# Fitting a minibinder to a Vibrio glycosyltransferase-like protein

This site poses a mixed chemical problem: exposed strand backbone needs hydrogen-bond partners, hydrophobic side chains need cover, and charged groups lie close to both. The target is a glycosyltransferase 2-like domain-containing protein from Vibrio, and the binder has 89 residues. All structures and outcomes here are model predictions, untested by experiment.

Target sequence: MKEILDDVVVALFTYNQDKYTKESILSIFNQTVWPRKLMIFDDGSSDCTEDVIKDTLKDKPIGLDVEVEISLKNSGLATQINKLRGKFSQTLIITQHCDDIAVPTRIEEQYRVWKSEQKPTLILSQFDYIDEDSNFVSP

Starting binder: GRYSDEEDRRYRRGLSRGPRPVTPEELKRIFEKAPRLHVDLPPSSEITAEQLRKILEIIEEHMKKFGPSYYAKRLYLEFLGRLREVESQ

Structure prediction before any mutation:
């Protein structure tokens, strides 16, 4: 059974990305460890993004807690981030956008830094570009 | 290899490698030297309004020096949203 980290949440923000949202969600399903909760915030998408979320969640692994909030209309990223308001304390909040793909160890690596380094409030890492076939475009 | 706003919009992000703790002071030094912000920088729930204001200033200074790139603008909005969250008690 996959380890669940009680003090980690992942917040995924979606808006009008029906082409990419499935892979982004699957990259969280495929992490080496799981958050206490995956929260998906859709900012009132007008394309098929909501349907993509629903279809992808049919494959949700048993044991992963997923919540979805669909807004009625677009309000902007800053407003969507504000929905994390007051919900968590002493928690690593990992944010992801619907066109991001998380490497399999992202949560585990971030958590190790957060737990072993006096729980820093900021954790810095580097991203790489990925192409349309989900391959890294290395420098 | 060149990095531009066109490439930022063309490619998706693969998040991410080499996580380490950082302070706002260290972040300022890093951002001053990096024309492109190819970073993943999630805050914990314990981040303070003071830290958030400093980070927003650092991103603003970066955008003034190097131009408001796609990912710099997106990072700014993420931290602006967090600041509004922390302040709207």
């Amino acid at each position: 059974m996959k380890e669940i980290l009680d003090d980690v949440v992942v917040a995924l923000f979606t808006y009008n990305q029906d082409k990419y949202t499935k892979e982004s969600i699957l990259s969280i399903f495929n992490q080496t460890v799981w958050p206490r909760k995956l929260m998906i915030f859709d900012d009132g998408s007008s394309d098929c993004t909501e349907d993509v979320i629903k279809d992808t969640l049919k494959d949700k692994p048993i044991g992963l807690d997923v919540e979805v909030e669909i807004s009625l209309k677009n309000s902007g990223l800053a407003t969507q981030i504000n929905k994390l308001r007051g919900k968590f304390s002493q928690t690593l909040i990992i944010t992801q956008h619907c066109d991001d793909i998380a490497v399999p160890t992202r949560i585990e690596e971030q958590y190790r830094v957060w737990k072993s380094e006096q729980k820093p409030t900021l954790i810095l890492s580097q991203f790489d570009y990925i192409d349309e076939d989900s391959n890294f475009v290395s420098p | 290899g060149r990095y531009s706003d066109e490439e930022d919009r063309r490619y998706r992000r693969g998040l991410s490698r080499g996580p380490r703790p950082v302070t706002p002071e260290e972040l300022k030094r890093i951002f001053e030297k990096a024309p492109r912000l190819h970073v993943d920088l999630p805050p914990s729930s314990e981040i303070t309004a003071e830290q958030l204001r400093k980070i927003l200033e650092i991103i603003e200074e970066h955008m003034k020096k190097f131009g408001p790139s796609y990912y710099a603008k997106r990072l700014y909005l993420e931290f602006l949203g967090r600041l509004r969250e922390v302040e709207s008690q």

Each variant makes replacements in the parent sequence, the best binder so far, and is compared with it.

## 1. Positions 11, 74 and 81

Q: Binder Tyr11 rests on target Tyr129 and Val137, Arg74 forms salt bridges with target Asp99 and Asp100, and Gly81 grazes a target helix. Would tyrosine 11 to phenylalanine, arginine 74 to tyrosine and glycine 81 to tyrosine raise or lower binding?

A: Lower it, the model predicts. The binder shifts, Phe11 makes little contact, and Tyr74 meets hydrophobic residues, which may not repay the lost salt bridges.

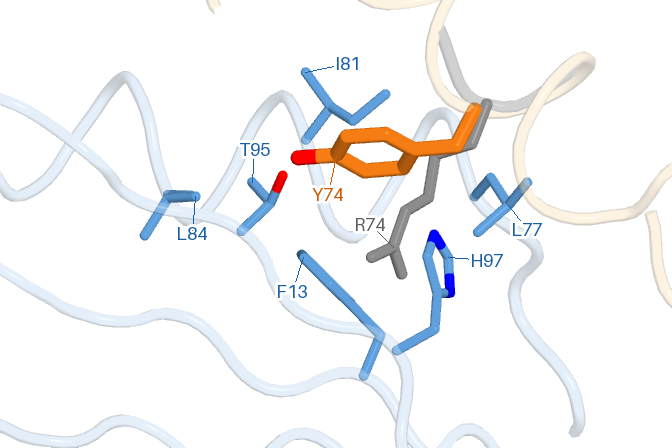
Arginine 74 to tyrosine near target Phe13, Leu77 and Ile81, with the old binder overlaid on the new pose (old side chain gray, new orange, target blue). The close-ups each come from a single predicted structure, whose polar contacts are dashed; the text follows the consensus of the predictions, so the two can differ.

## 2. Positions 41, 42 and 82

Q: On a binder strand, Leu41 touches target Leu122 and Leu124, and Pro42 target Gln110; helical Arg82 meets target Ile81. What follows from leucine 41 to valine, proline 42 to valine and arginine 82 to phenylalanine?

A: Enhanced predicted binding, making this the parent sequence. Val42 hydrogen-bonds to the backbone of target Ile123, Phe82 reaches target Leu84 and Ile93, and Val41 makes lighter contact. Valine supplies the backbone NH that proline lacks, a plausible benefit, though no replacement is tested alone.

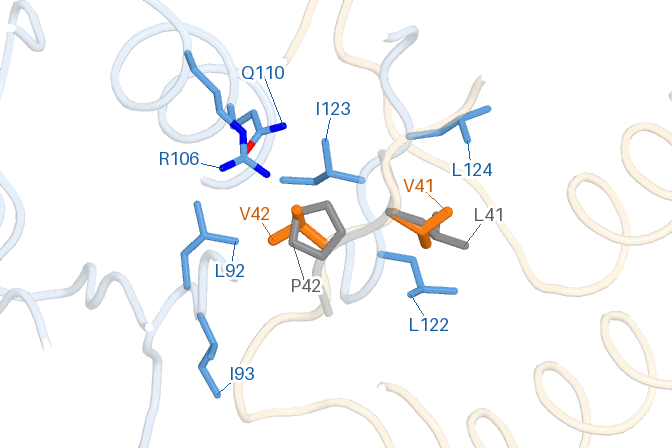
Proline 42 to valine and leucine 41 to valine beside target Leu122, Ile123 and Leu124.

## 3. Positions 82 and 84

Q: Binder Phe82 covers that hydrophobic patch, while Arg84 skims target Ala78 and Asn82. Do phenylalanine 82 to lysine and arginine 84 to glutamate help or hurt?

A: Neither, by prediction, so the parent stays. Lys82 finds no lasting partner and Glu84 remains peripheral, suggesting that the ring is dispensable or that new contacts elsewhere compensate.

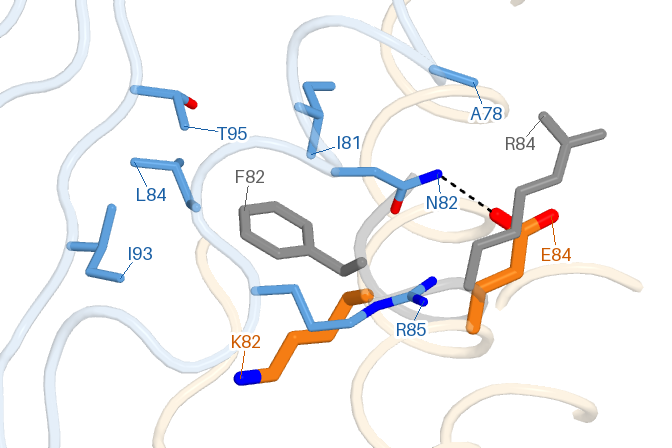
Phenylalanine 82 to lysine and arginine 84 to glutamate near target Ile81, Asn82 and Ile93.

## 4. Positions 20, 21 and 22

Q: In a binder loop, Arg20 and Val22 pair with the backbone of target Leu124 and Leu122, and Pro21 lies against target Val113. Are arginine 20 to valine, proline 21 to asparagine and valine 22 to methionine harmful or helpful?

A: Very harmful, the model suggests. Val20 keeps its pairing and Asn21 bonds to target Glu117, but Met22 loses its backbone bond. The loop may fit the strand less well without proline's rigidity and valine's compactness.

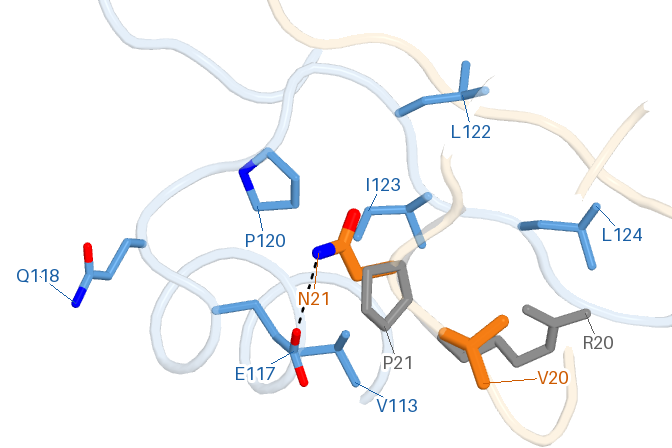
Proline 21 to asparagine and arginine 20 to valine near target Val113, Glu117 and Leu124.

## 5. Positions 18 and 40

Q: Binder Gly18 brushes target Glu109, and strand residue Asp40 engages target Arg106, Gln110 and Ser125. Is the binder improved by glycine 18 to aspartate and aspartate 40 to glutamate?

A: It is predicted to be, and both replacements join the parent sequence. Glu40 keeps the same partners and Asp18 makes only glancing contact, so the local contacts do not explain the gain. Elsewhere, binder Arg13 adds a salt bridge to target Asp99.

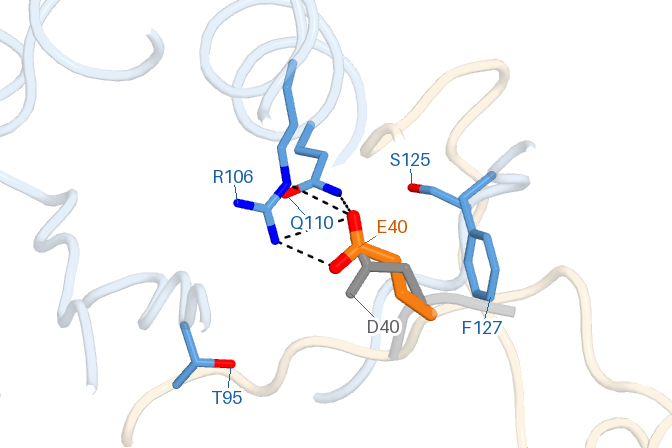
Aspartate 40 to glutamate beside target Arg106, Gln110 and Ser125.

## 6. Positions 13, 81 and 82

Q: Binder strand residue Arg13 pairs with target Asp99 and Asp100, while Gly81 and Phe82 face target Ile81. Do arginine 13 to lysine, glycine 81 to leucine and phenylalanine 82 to tyrosine favour binding or disfavour it?

A: They strongly disfavour it in the model. Leu81 gains contact, but Tyr82 largely leaves its patch and Lys13 forms neither salt bridge. Lysine's charge may be no substitute for arginine's broad guanidinium group.

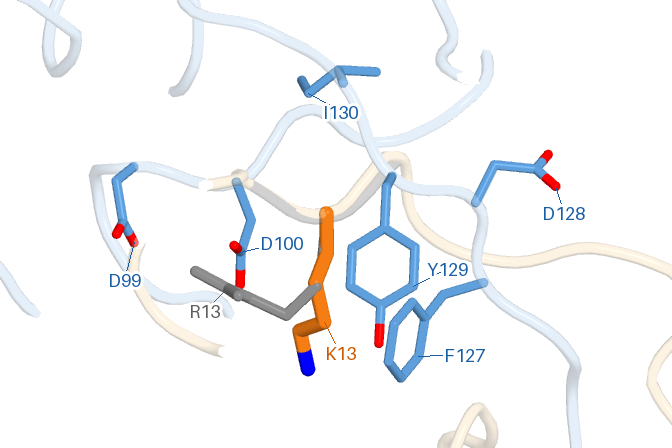
Arginine 13 to lysine near target Asp99, Asp100 and Phe127.

## 7. Positions 17, 51 and 88

Q: Binder loop residue Arg17 forms a salt bridge with target Asp128; helical Gln51 and Ser88 hydrogen-bond to target Thr121 and Arg85, respectively. Would arginine 17 to asparagine, glutamine 51 to histidine and serine 88 to aspartate raise or lower binding?

A: They are expected to lower it. Those interactions all disappear, and a new bond from Asn17 to target Thr105 seems insufficient compensation.

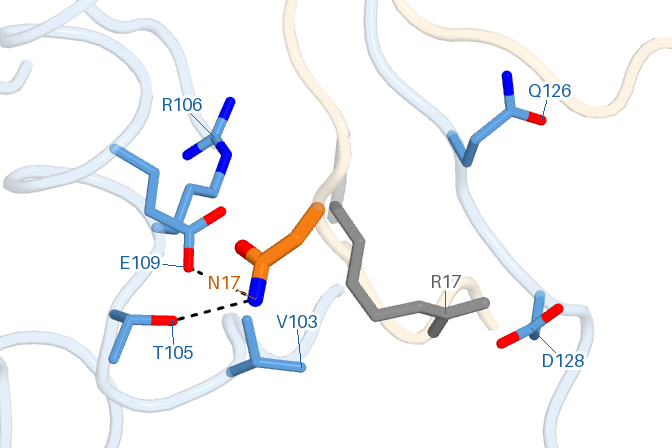
Arginine 17 to asparagine near target Thr105, Glu109 and Asp128.

## 8. Positions 41 and 46

Q: Binder Val41 sits against target Leu122, and loop residue Glu46 bonds to the backbone of target Gln90. What is the consequence of valine 41 to lysine and glutamate 46 to glycine?

A: Greatly reduced predicted binding. Lys41 only grazes the leucine, and Gly46 loses the glutamine. A charge probably suits this hydrophobic spot poorly, and glycine may loosen the loop.

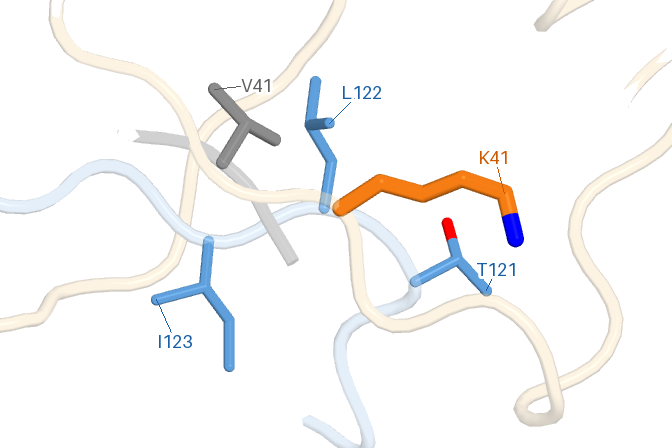
Valine 41 to lysine beside target Leu122 and Ile123.

## 9. Positions 81 and 88

Q: Binder Gly81 lightly meets target Ala78, Ile81 and Asn82, and Ser88 bonds to target Arg85. Do glycine 81 to proline and serine 88 to arginine help or hurt?

A: They hurt predicted binding. Pro81 makes closer contact but may distort its helix, while Arg88 loses the hydrogen bond, perhaps repelled by the target's arginine.

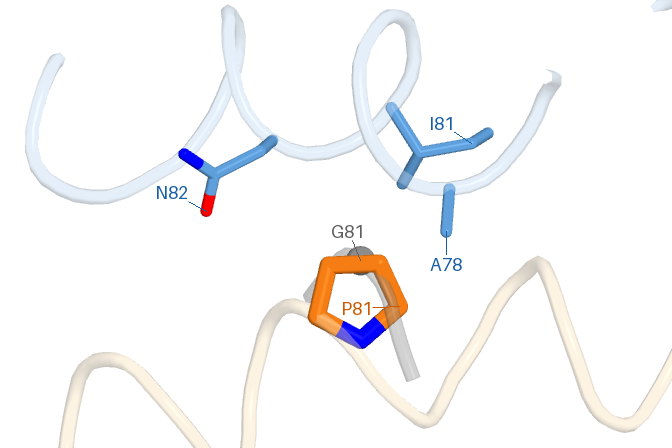
Glycine 81 to proline against target Ala78, Ile81 and Asn82.

## 10. Positions 38 and 46

Q: In the binder's loops, His38 leans on target Tyr129 and Glu46 holds target Gln90. Are histidine 38 to phenylalanine and glutamate 46 to asparagine harmful or helpful?

A: Harmful, according to the model. Phe38 keeps a backbone bond to target Phe127 but leaves the tyrosine, and the shorter Asn46 misses the glutamine. Either loss could contribute.

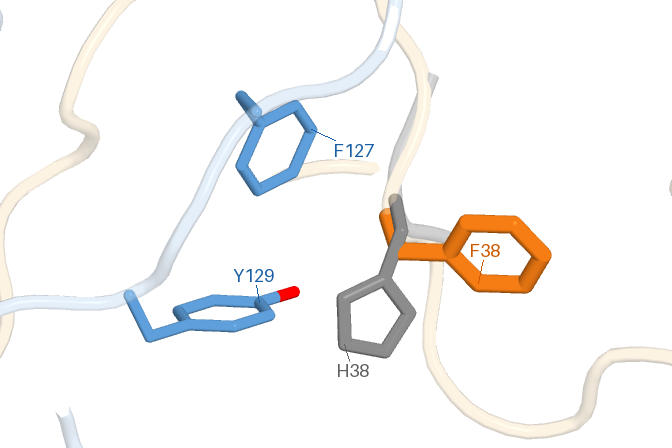
Histidine 38 to phenylalanine near target Phe127 and Tyr129.

## 11. Positions 15, 46 and 77

Q: Binder loop residue Leu15 pairs with the backbone of target Ile101 and Val103, Glu46 meets target Gln90, and helical Leu77 touches the target's own Leu77. Is the binder improved by leucine 15 to phenylalanine, glutamate 46 to lysine and leucine 77 to isoleucine?

A: It appears not; predicted binding worsens sharply. Ile77 retains its contact, but Lys46 moves to target Lys119, and Phe15 meets target Phe136 while losing the bond to Val103. The ring may be too bulky for leucine's place.

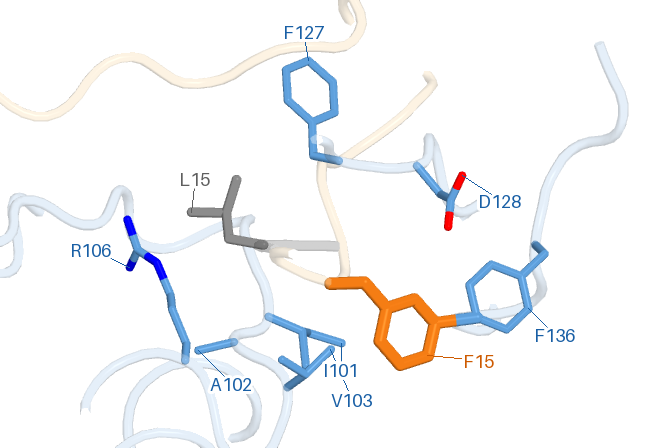
Leucine 15 to phenylalanine among target Ile101, Val103 and Phe136.

## 12. Positions 12, 40 and 46

Q: Binder strand residues Arg12 and Glu40 form salt bridges with target Glu23 and Arg106, respectively, and Glu46 contacts target Gln90. Do arginine 12 to histidine, glutamate 40 to isoleucine and glutamate 46 to lysine favour binding or disfavour it?

A: They heavily disfavour computed binding. His12 and Ile40 keep their backbone pairing but lose the salt bridges, and Lys46 leaves the glutamine. Backbone pairing alone is apparently not enough.

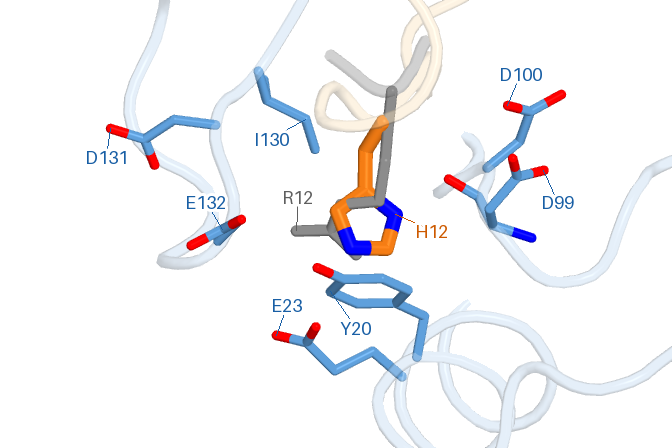
Arginine 12 to histidine near target Tyr20, Glu23 and Asp99.

## 13. Positions 13, 16 and 46

Q: Binder Arg13 bridges target Asp99 and Asp100, while Ser16 and Glu46 bond to target Gln110 and Gln90. Would arginine 13 to glutamine, serine 16 to threonine and glutamate 46 to lysine raise or lower binding?

A: Lower it greatly, by prediction. Thr16 gains bonds to the backbone of target Gln126 and Phe127, but neutral Gln13 cannot form salt bridges and Lys46 again loses its partner. The losses probably dominate.

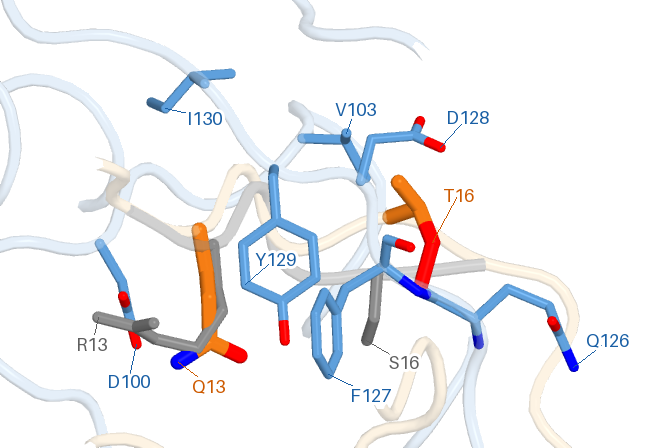
Arginine 13 to glutamine and serine 16 to threonine near target Asp100, Gln126 and Phe127.

## 14. Positions 20 and 43

Q: Binder Arg20 and Pro43 make backbone bonds with target Leu124 and Ile93. What comes of arginine 20 to glutamine and proline 43 to serine?

A: Essentially unaltered predicted binding, and the parent stays. Both bonds survive, so these positions seem to work mainly through their backbone. Binder Arg13 loses its bridge to target Asp99 without evident cost.

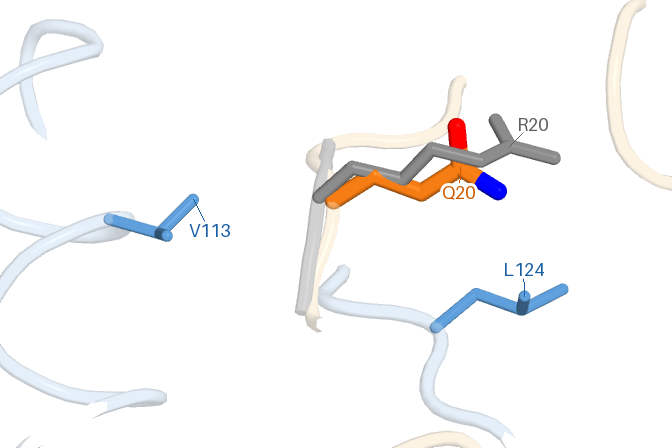
Arginine 20 to glutamine near target Val113 and Leu124.

## 15. Positions 36 and 37

Q: In a binder loop, Arg36 rests on target Tyr129 and the backbone of Leu37 hydrogen-bonds to it. Do arginine 36 to tyrosine and leucine 37 to asparagine help or hurt?

A: They hurt badly in the model. Neither new residue holds the target's tyrosine, perhaps because exchanging leucine for a polar side chain reshapes the loop.

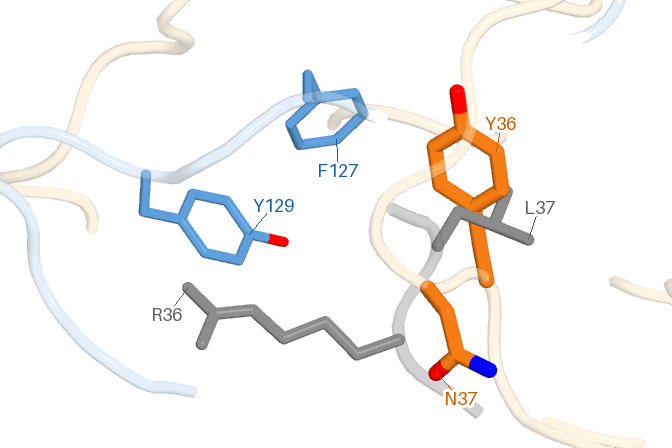
Leucine 37 to asparagine and arginine 36 to tyrosine near target Phe127 and Tyr129.

## 16. Positions 27, 37 and 44

Q: Binder helix residue Leu27 skims target Leu124, Leu37 bonds to target Tyr129, and loop residue Ser44 touches target Trp114. Are leucine 27 to phenylalanine, leucine 37 to phenylalanine and serine 44 to glutamate harmful or helpful?

A: Very harmful, by prediction. Phe27 reaches target Leu122 and Glu44 hydrogen-bonds to the tryptophan, but Phe37 loses its bond to the tyrosine. The larger rings may disturb the binder's own packing.

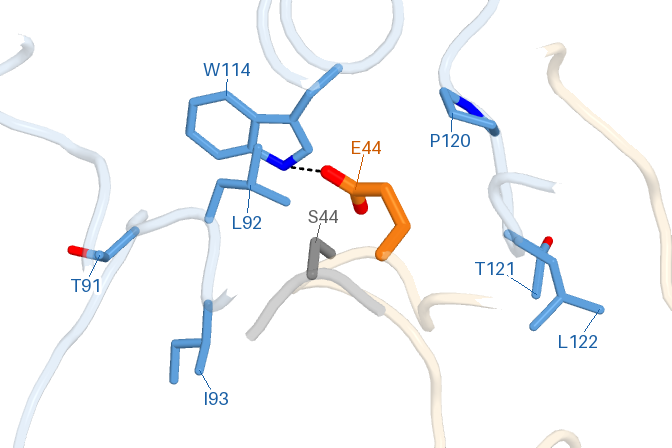
Serine 44 to glutamate near target Trp114, Pro120 and Thr121.

## What this target wants

The best design combines variants 2 and 5, carrying Asp18, Glu40, Val41, Val42 and Phe82. It is predicted to bind far better than the starting binder.

Final binder: GRYSDEEDRRYRRGLSRDPRPVTPEELKRIFEKAPRLHVEVVPSSEITAEQLRKILEIIEEHMKKFGPSYYAKRLYLEFLGFLREVESQ

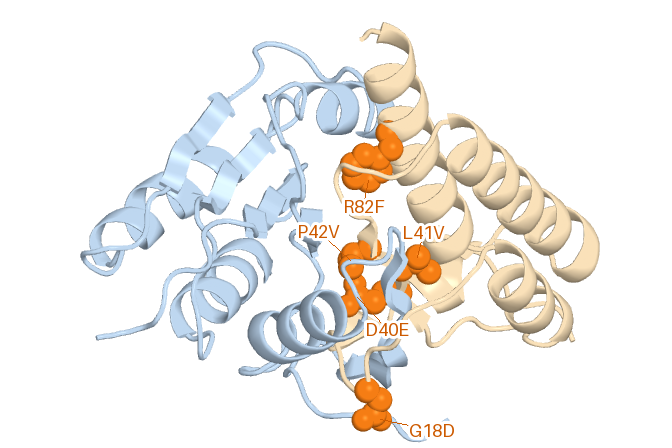
The final complex, with the target pale blue, the binder pale orange and the changed side chains as orange spheres.

The predictions favour backbone pairing along the target's strands, including a residue at binder position 42 that can donate a hydrogen bond. They also favour matched charges: binder arginines at 12, 13, 17 and 74 facing the target's acidic groups, and glutamate at 40 facing target Arg106. Modest aliphatic side chains suit binder positions 15, 22, 37 and 41, while 20, 43 and 82 tolerate at least some change.

They weigh against removing binder Glu46, placing bulky residues or proline at position 81, and disturbing the loop beside target Tyr129. Because the replacements come in groups, each preference is an inference, but new contacts gained at the expense of established polar ones repeatedly accompany weaker predicted binding.